The starting design is a nanobody that lies against the β-strands and adjoining loops of chloroplast translation initiation factor IF-1 from Lamiales. All structures and binding effects here are computed, and only experiments could confirm them.

Target: MTEQKWIHEGLITESLPNGMFRVQLDNGDVVLGYISGKIRRSFIRILPGDKVKIEGSRYDSTRGRIIYRLPKKDSKDSKKDSKDSKKDSKD

Starting nanobody: EVQLQASGGGLVQAGGSLRLSCAASGSNVRMALAAWYRQSPGKERELVAKSIGSIIDYADSVKGRFTISNDAAKNTVDLQMNSLKPEDTAVYYCNAKVIYPPGGNPDIIKVWGQGTQVTVSS

Numbering runs sequentially along each chain, with no antibody scheme. In the nanobody's CDR1, R30 forms a salt bridge with target E14, close to the like-charged R22, and L33 rests on D29 and V30. In CDR2, K50 hydrogen-bonds to the target's G28 backbone, while I52 lies against Q24, G28 and D29.

CDR3 supplies the rest. K97 and D107 form salt bridges with target D29 and R63, N105 hydrogen-bonds to N18, I99 leans on R22, and P106 and I108 cover largely hydrophobic patches. Substitutions are always in the nanobody, and each variant is compared with the template, the best design so far.

## A32I + I52R + I108S

Q: What does A32I + I52R + I108S, spanning all three CDRs, do?

A: It is predicted to weaken binding, and no reliable pose emerges. Isoleucine adds bulk where A32 grazed target R22 and V30, and arginine brings charge to I52's packing site. Serine is too small and polar to cover target V31, L32 and T62 as I108 did. Any of these could be responsible.

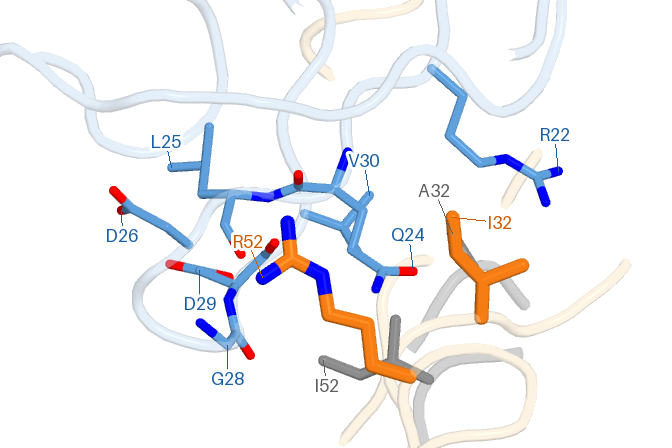
I52R and A32I laid onto the template's pose near target R22, Q24 and V30, with old side chains gray, new ones orange and target residues blue. Each close-up shows one of several predicted models, with close polar atoms joined by dashes; the text goes by what most predictions agree on, which may be fewer bonds.

## L33K + I52V + G104W

Q: How does L33K + I52V + G104W fare?

A: The predicted effect is negative, with the nanobody's placement left uncertain. Lysine puts a charge where L33 lay on target D29 and V30, valine shortens position 52, and tryptophan replaces a flexible glycine that skimmed target P17. Their individual effects cannot be separated here.

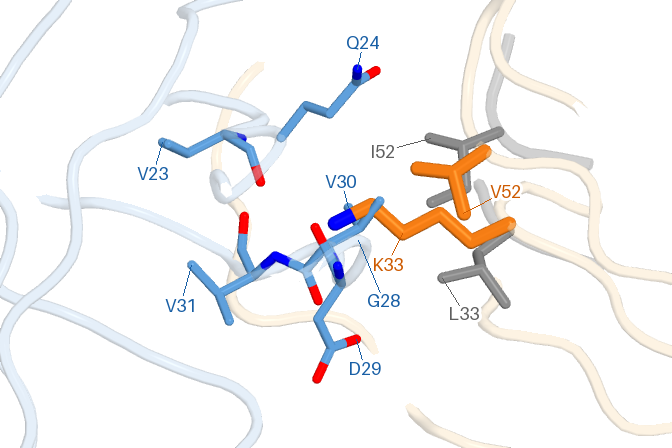
I52V and L33K overlaid on the template's pose, beside target Q24, G28, D29 and V30.

## P106S

Q: What happens with P106S in CDR3?

A: The modelled interaction gets weaker, and the complex has no dependable geometry. The proline ring sat against target L16, P17, M20 and L32. Serine offers less nonpolar surface and frees the backbone, so both packing and loop shape may suffer.

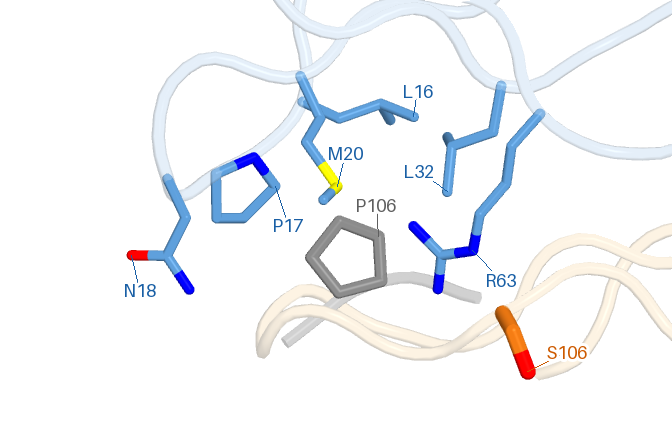
P106S placed on the template's pose, with target L16, P17, M20 and L32.

## K97N

Q: And K97N, near the start of CDR3?

A: It is predicted to be deleterious, leaving no trustworthy binding mode. Besides pairing with target D29, the lysine hydrogen-bonded to the backbone of V30 and S61. Asparagine is neutral and shorter, and probably cannot do both jobs.

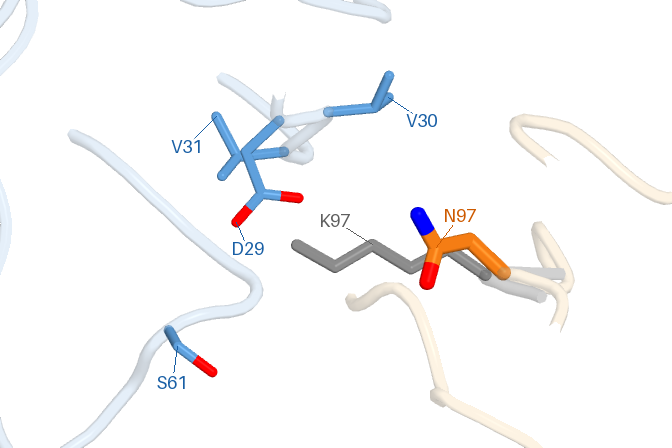
K97N superimposed on the template's pose, near target D29, V30 and S61.

## I52V

Q: What does I52V do alone in CDR2?

A: It is predicted to strengthen binding, and this variant becomes the template. Valine keeps the contact with target Q24 but gives up those with G28 and D29. Lost contacts do not explain a gain, though a smaller side chain may let neighbors settle: A32 now makes a backbone hydrogen bond to target R22 and rests on V30. The earlier setback involving I52V thus probably came from its companions.

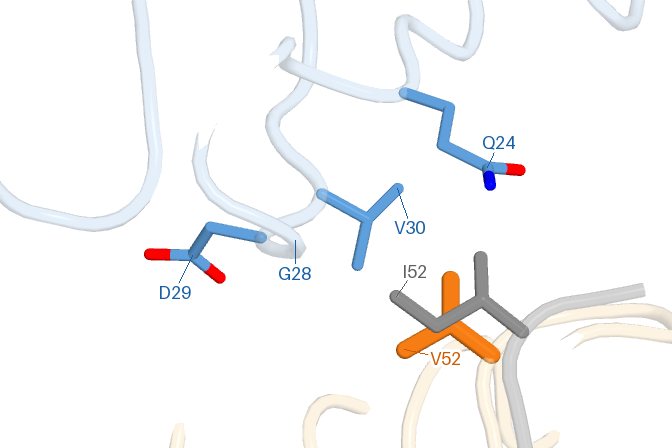
I52V beside target Q24, G28, D29 and V30.

## L33Y + P106I + K110L

Q: How does the new template respond to L33Y + P106I + K110L?

A: The predicted effect is strongly negative, and no clear pose is found. Tyrosine may crowd L33's site on target D29 and V30, while isoleucine keeps position 106 hydrophobic but lacks proline's ring. Leucine removes a charge at the fringe of target S61 and T62. No single cause is isolated.

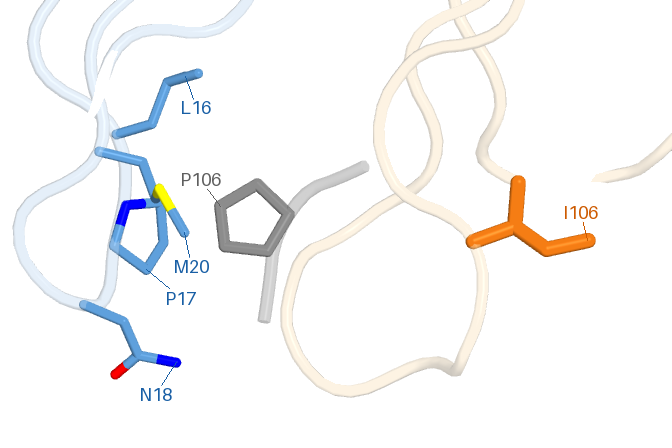
P106I laid onto the template's pose, facing target L16, P17 and M20.

## K97N with V52

Q: What does K97N do with valine at position 52?

A: The modelled interaction gets much weaker, again without a settled pose. In this template, K97 also packs against target V30 while keeping its salt bridge and hydrogen bonds. Losses in both backgrounds suggest that lysine's reach and charge matter here.

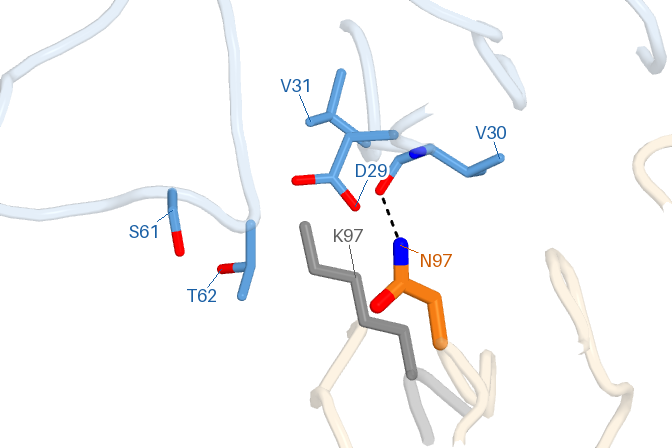
K97N with target D29, V30, S61 and T62.

## A32R + L33I + P106A

Q: What comes of A32R + L33I + P106A?

A: It is predicted to be highly deleterious, and the docking becomes uncertain. Arginine puts a long, positive side chain near target R22. Isoleucine moves the branch point of the residue lying on target D29 and V30, and alanine removes the ring at 106. Repulsion, altered fit and a looser loop are all plausible causes.

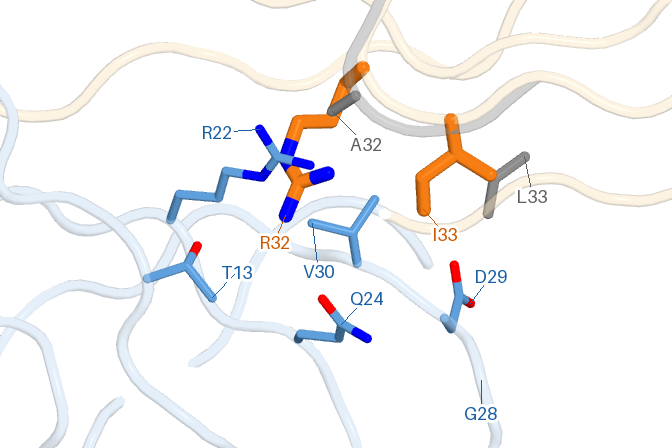
A32R and L33I overlaid on the template's pose, near target R22, D29 and V30.

## I55R + G104N + I108L

Q: What about I55R + G104N + I108L, in CDR2 and CDR3?

A: The predicted effect is positive, and all three substitutions enter the template. L108 keeps isoleucine's contacts with target V31, L32 and T62 and adds V30, although nanobody I99 comes off R22. R55 brushes target D26, N27 and G28 as well as Q24, and N104 lightly meets P17 as well as N18. Leucine's fit or arginine's charge near D26 could help, but the credit belongs to the set.

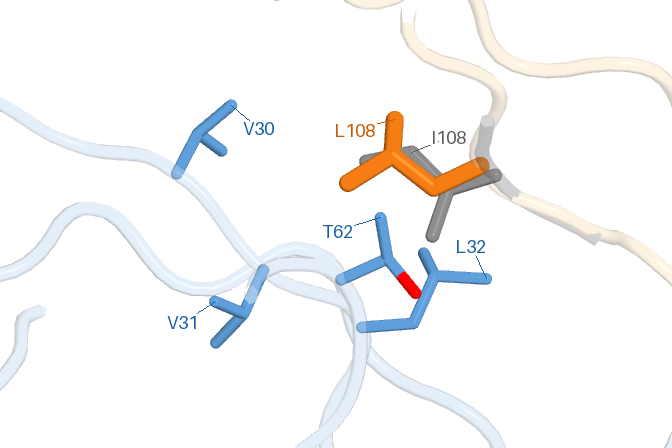
I108L against target V30, V31, L32 and T62.

## L33V + R55S + P106E

Q: Where does L33V + R55S + P106E lead?

A: It is predicted to weaken binding sharply, with no convincing pose. Valine shortens L33's reach toward target V30, and serine drops the charge near D26. Glutamate places an acid against the nonpolar L16, P17 and M20, which looks costly but is not tested alone.

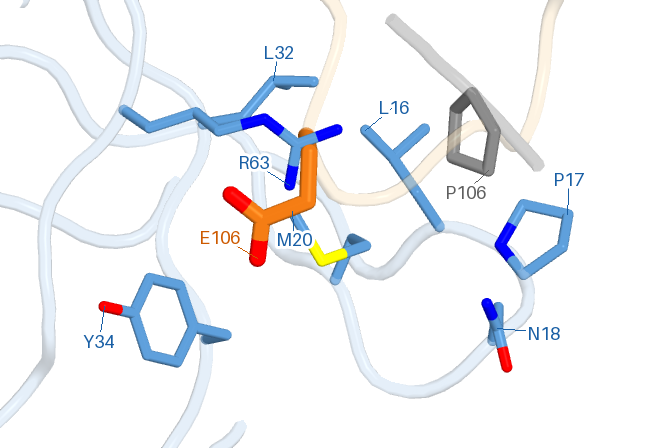
P106E set onto the template's pose, among target L16, P17, M20 and R63.

## P101Y

Q: What is the effect of P101Y in CDR3?

A: It is predicted to be beneficial and is carried forward. The proline had no lasting contact with the target, whereas tyrosine packs against P17. Aromatic rings often pair well with proline, which may explain the gain. Nanobody L108 loses its contact with target V30, so that contact seems dispensable.

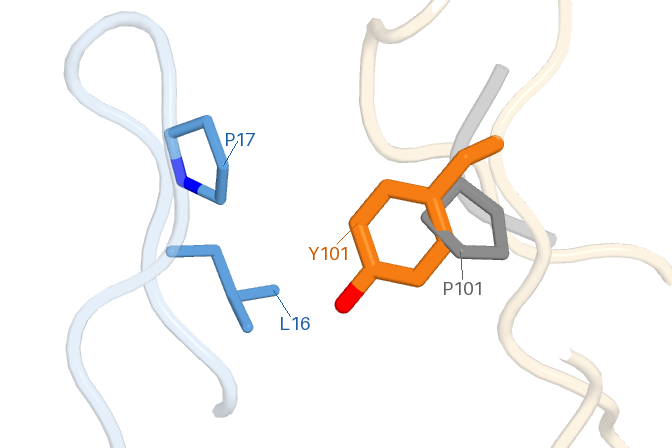
P101Y next to target L16 and P17.

## K110Q

Q: What does K110Q change, late in CDR3?

A: The predicted effect is neutral, so the template stays. Lysine only skirted target S61 and T62, and glutamine makes no persistent contact. Nanobody V52 picks up target V30, with no evident benefit.

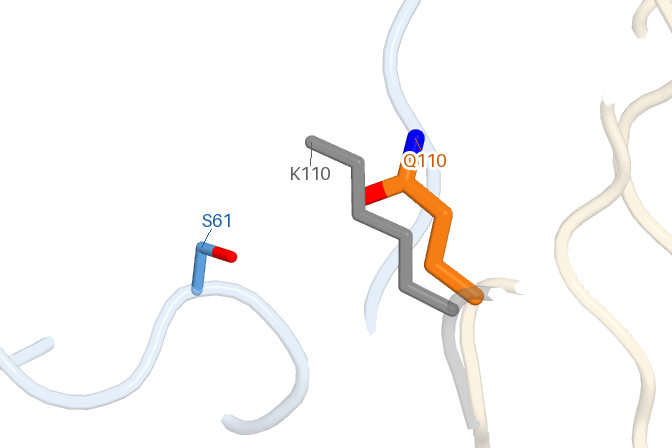
K110Q near target S61.

## N105D

Q: How does N105D in CDR3 compare?

A: The modelled interaction is about as strong as before, and N105 is retained. Aspartate is similar in size to asparagine and keeps the hydrogen bond to target N18, which apparently matters more than the charge.

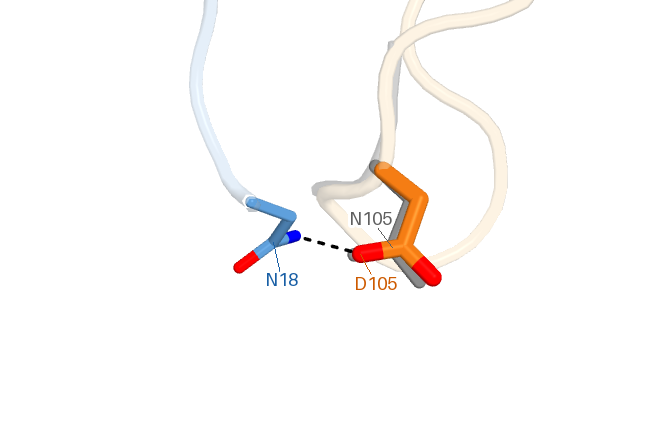
N105D beside target N18.

## K110E

Q: What happens when K110E reverses a charge?

A: Predicted binding is essentially unchanged, and the template keeps K110. Glutamate just grazes target S61, and nanobody V52 again gains V30. With positive, neutral and negative residues performing alike, position 110 seems peripheral.

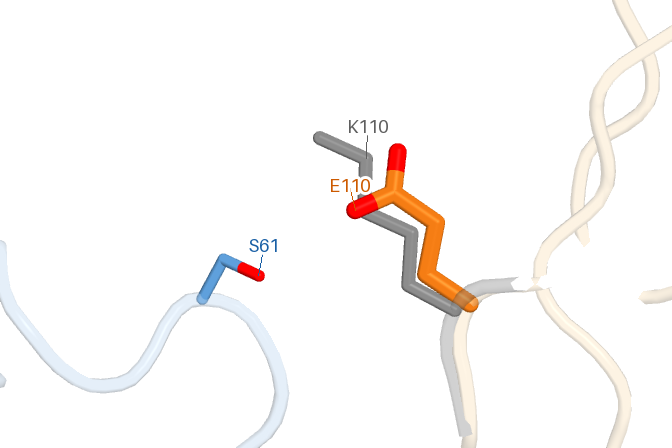
K110E near target S61.

## A32G

Q: What does A32G do in CDR1?

A: The modelled interaction gets far weaker, and no well-defined pose remains. Alanine packed against target V30 and hydrogen-bonded to R22 through its backbone. Glycine could still make that bond, so the missing methyl group or added flexibility is the likelier cause.

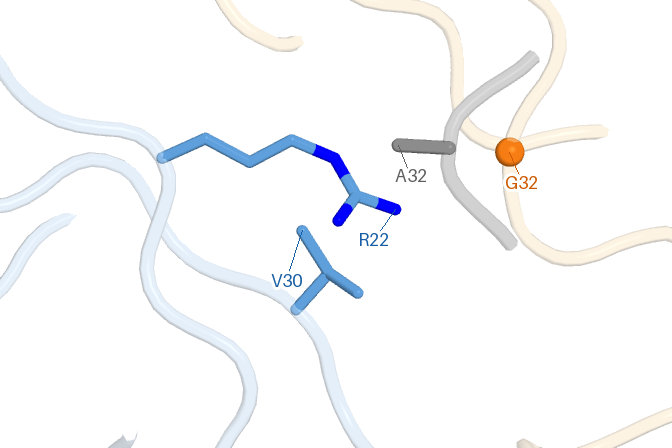
A32G with target R22 and V30.

## L108P

Q: How does L108P in CDR3 turn out?

A: The predicted effect is very negative, with the binding mode unresolved. Leucine covered target V31, L32 and T62. Proline is also nonpolar, but it reaches less far and restricts the backbone, which may distort the loop.

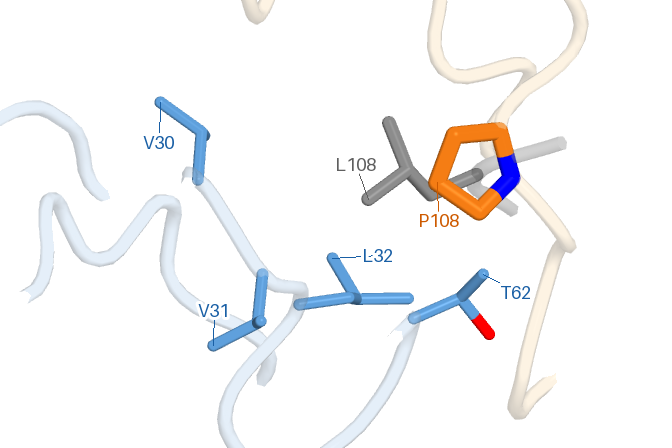
L108P by target V30, V31, L32 and T62.

## K50R + V52I + R55K

Q: What follows from K50R + V52I + R55K, all in CDR2?

A: The set is predicted to be deleterious and is not kept. R50 loses lysine's hydrogen bond to the target's G28 backbone, I52 packs against G28 instead of Q24, and K55 loses the light contacts around D26. Nanobody I99 gains target R22 and L32, apparently without compensating. Preserving charge and general chemistry is not enough here, though the individual contributions are unknown.

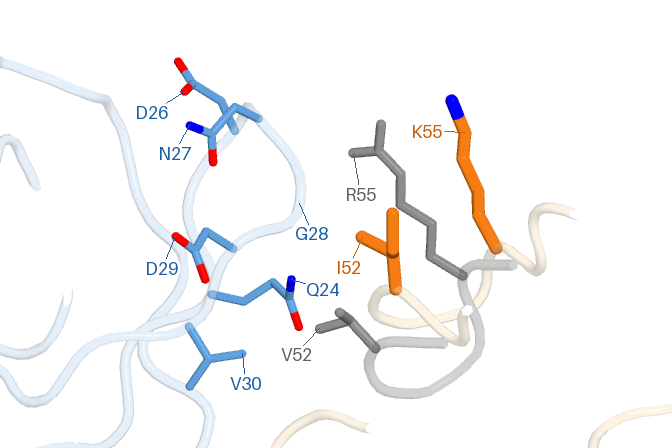
V52I and R55K near target Q24, D26, N27 and G28.

## The resulting design

The best design carries I52V + I55R + P101Y + G104N + I108L. It is predicted to bind far better than the starting nanobody, with moderate confidence in the modelled interface.

Final nanobody: EVQLQASGGGLVQAGGSLRLSCAASGSNVRMALAAWYRQSPGKERELVAKSVGSRIDYADSVKGRFTISNDAAKNTVDLQMNSLKPEDTAVYYCNAKVIYYPGNNPDLIKVWGQGTQVTVSS

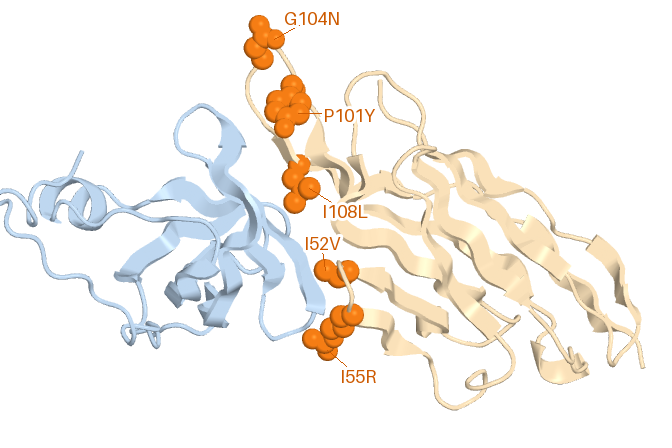
The whole final complex, with the target pale blue, the nanobody pale orange and side chains that differ from the start as orange spheres.

## What the target wants

The predictions favor a nanobody with alanine at 32 against target V30, a long, positive lysine at 97 for D29 and the nearby backbone, and proline at 106 on L16, P17 and M20. Position 108 suits a sizeable aliphatic side chain, such as leucine, over target V31, L32 and T62. Valine is preferred to isoleucine at 52, beside target Q24, and tyrosine at 101 adds packing on P17.

The nanobody's R30 and D107 pair with target E14 and R63, but were never varied. L33 and K50 look worth keeping, and R55 and N104 arrived with a predicted gain, though all four were changed only in combinations. Position 105 accepts asparagine or aspartate facing target N18, and 110 tolerates either charge.

The predictions argue against glycine at 32, asparagine at 97 and proline at 108. They also discourage replacing P106, since every variant that did so is predicted to bind more weakly.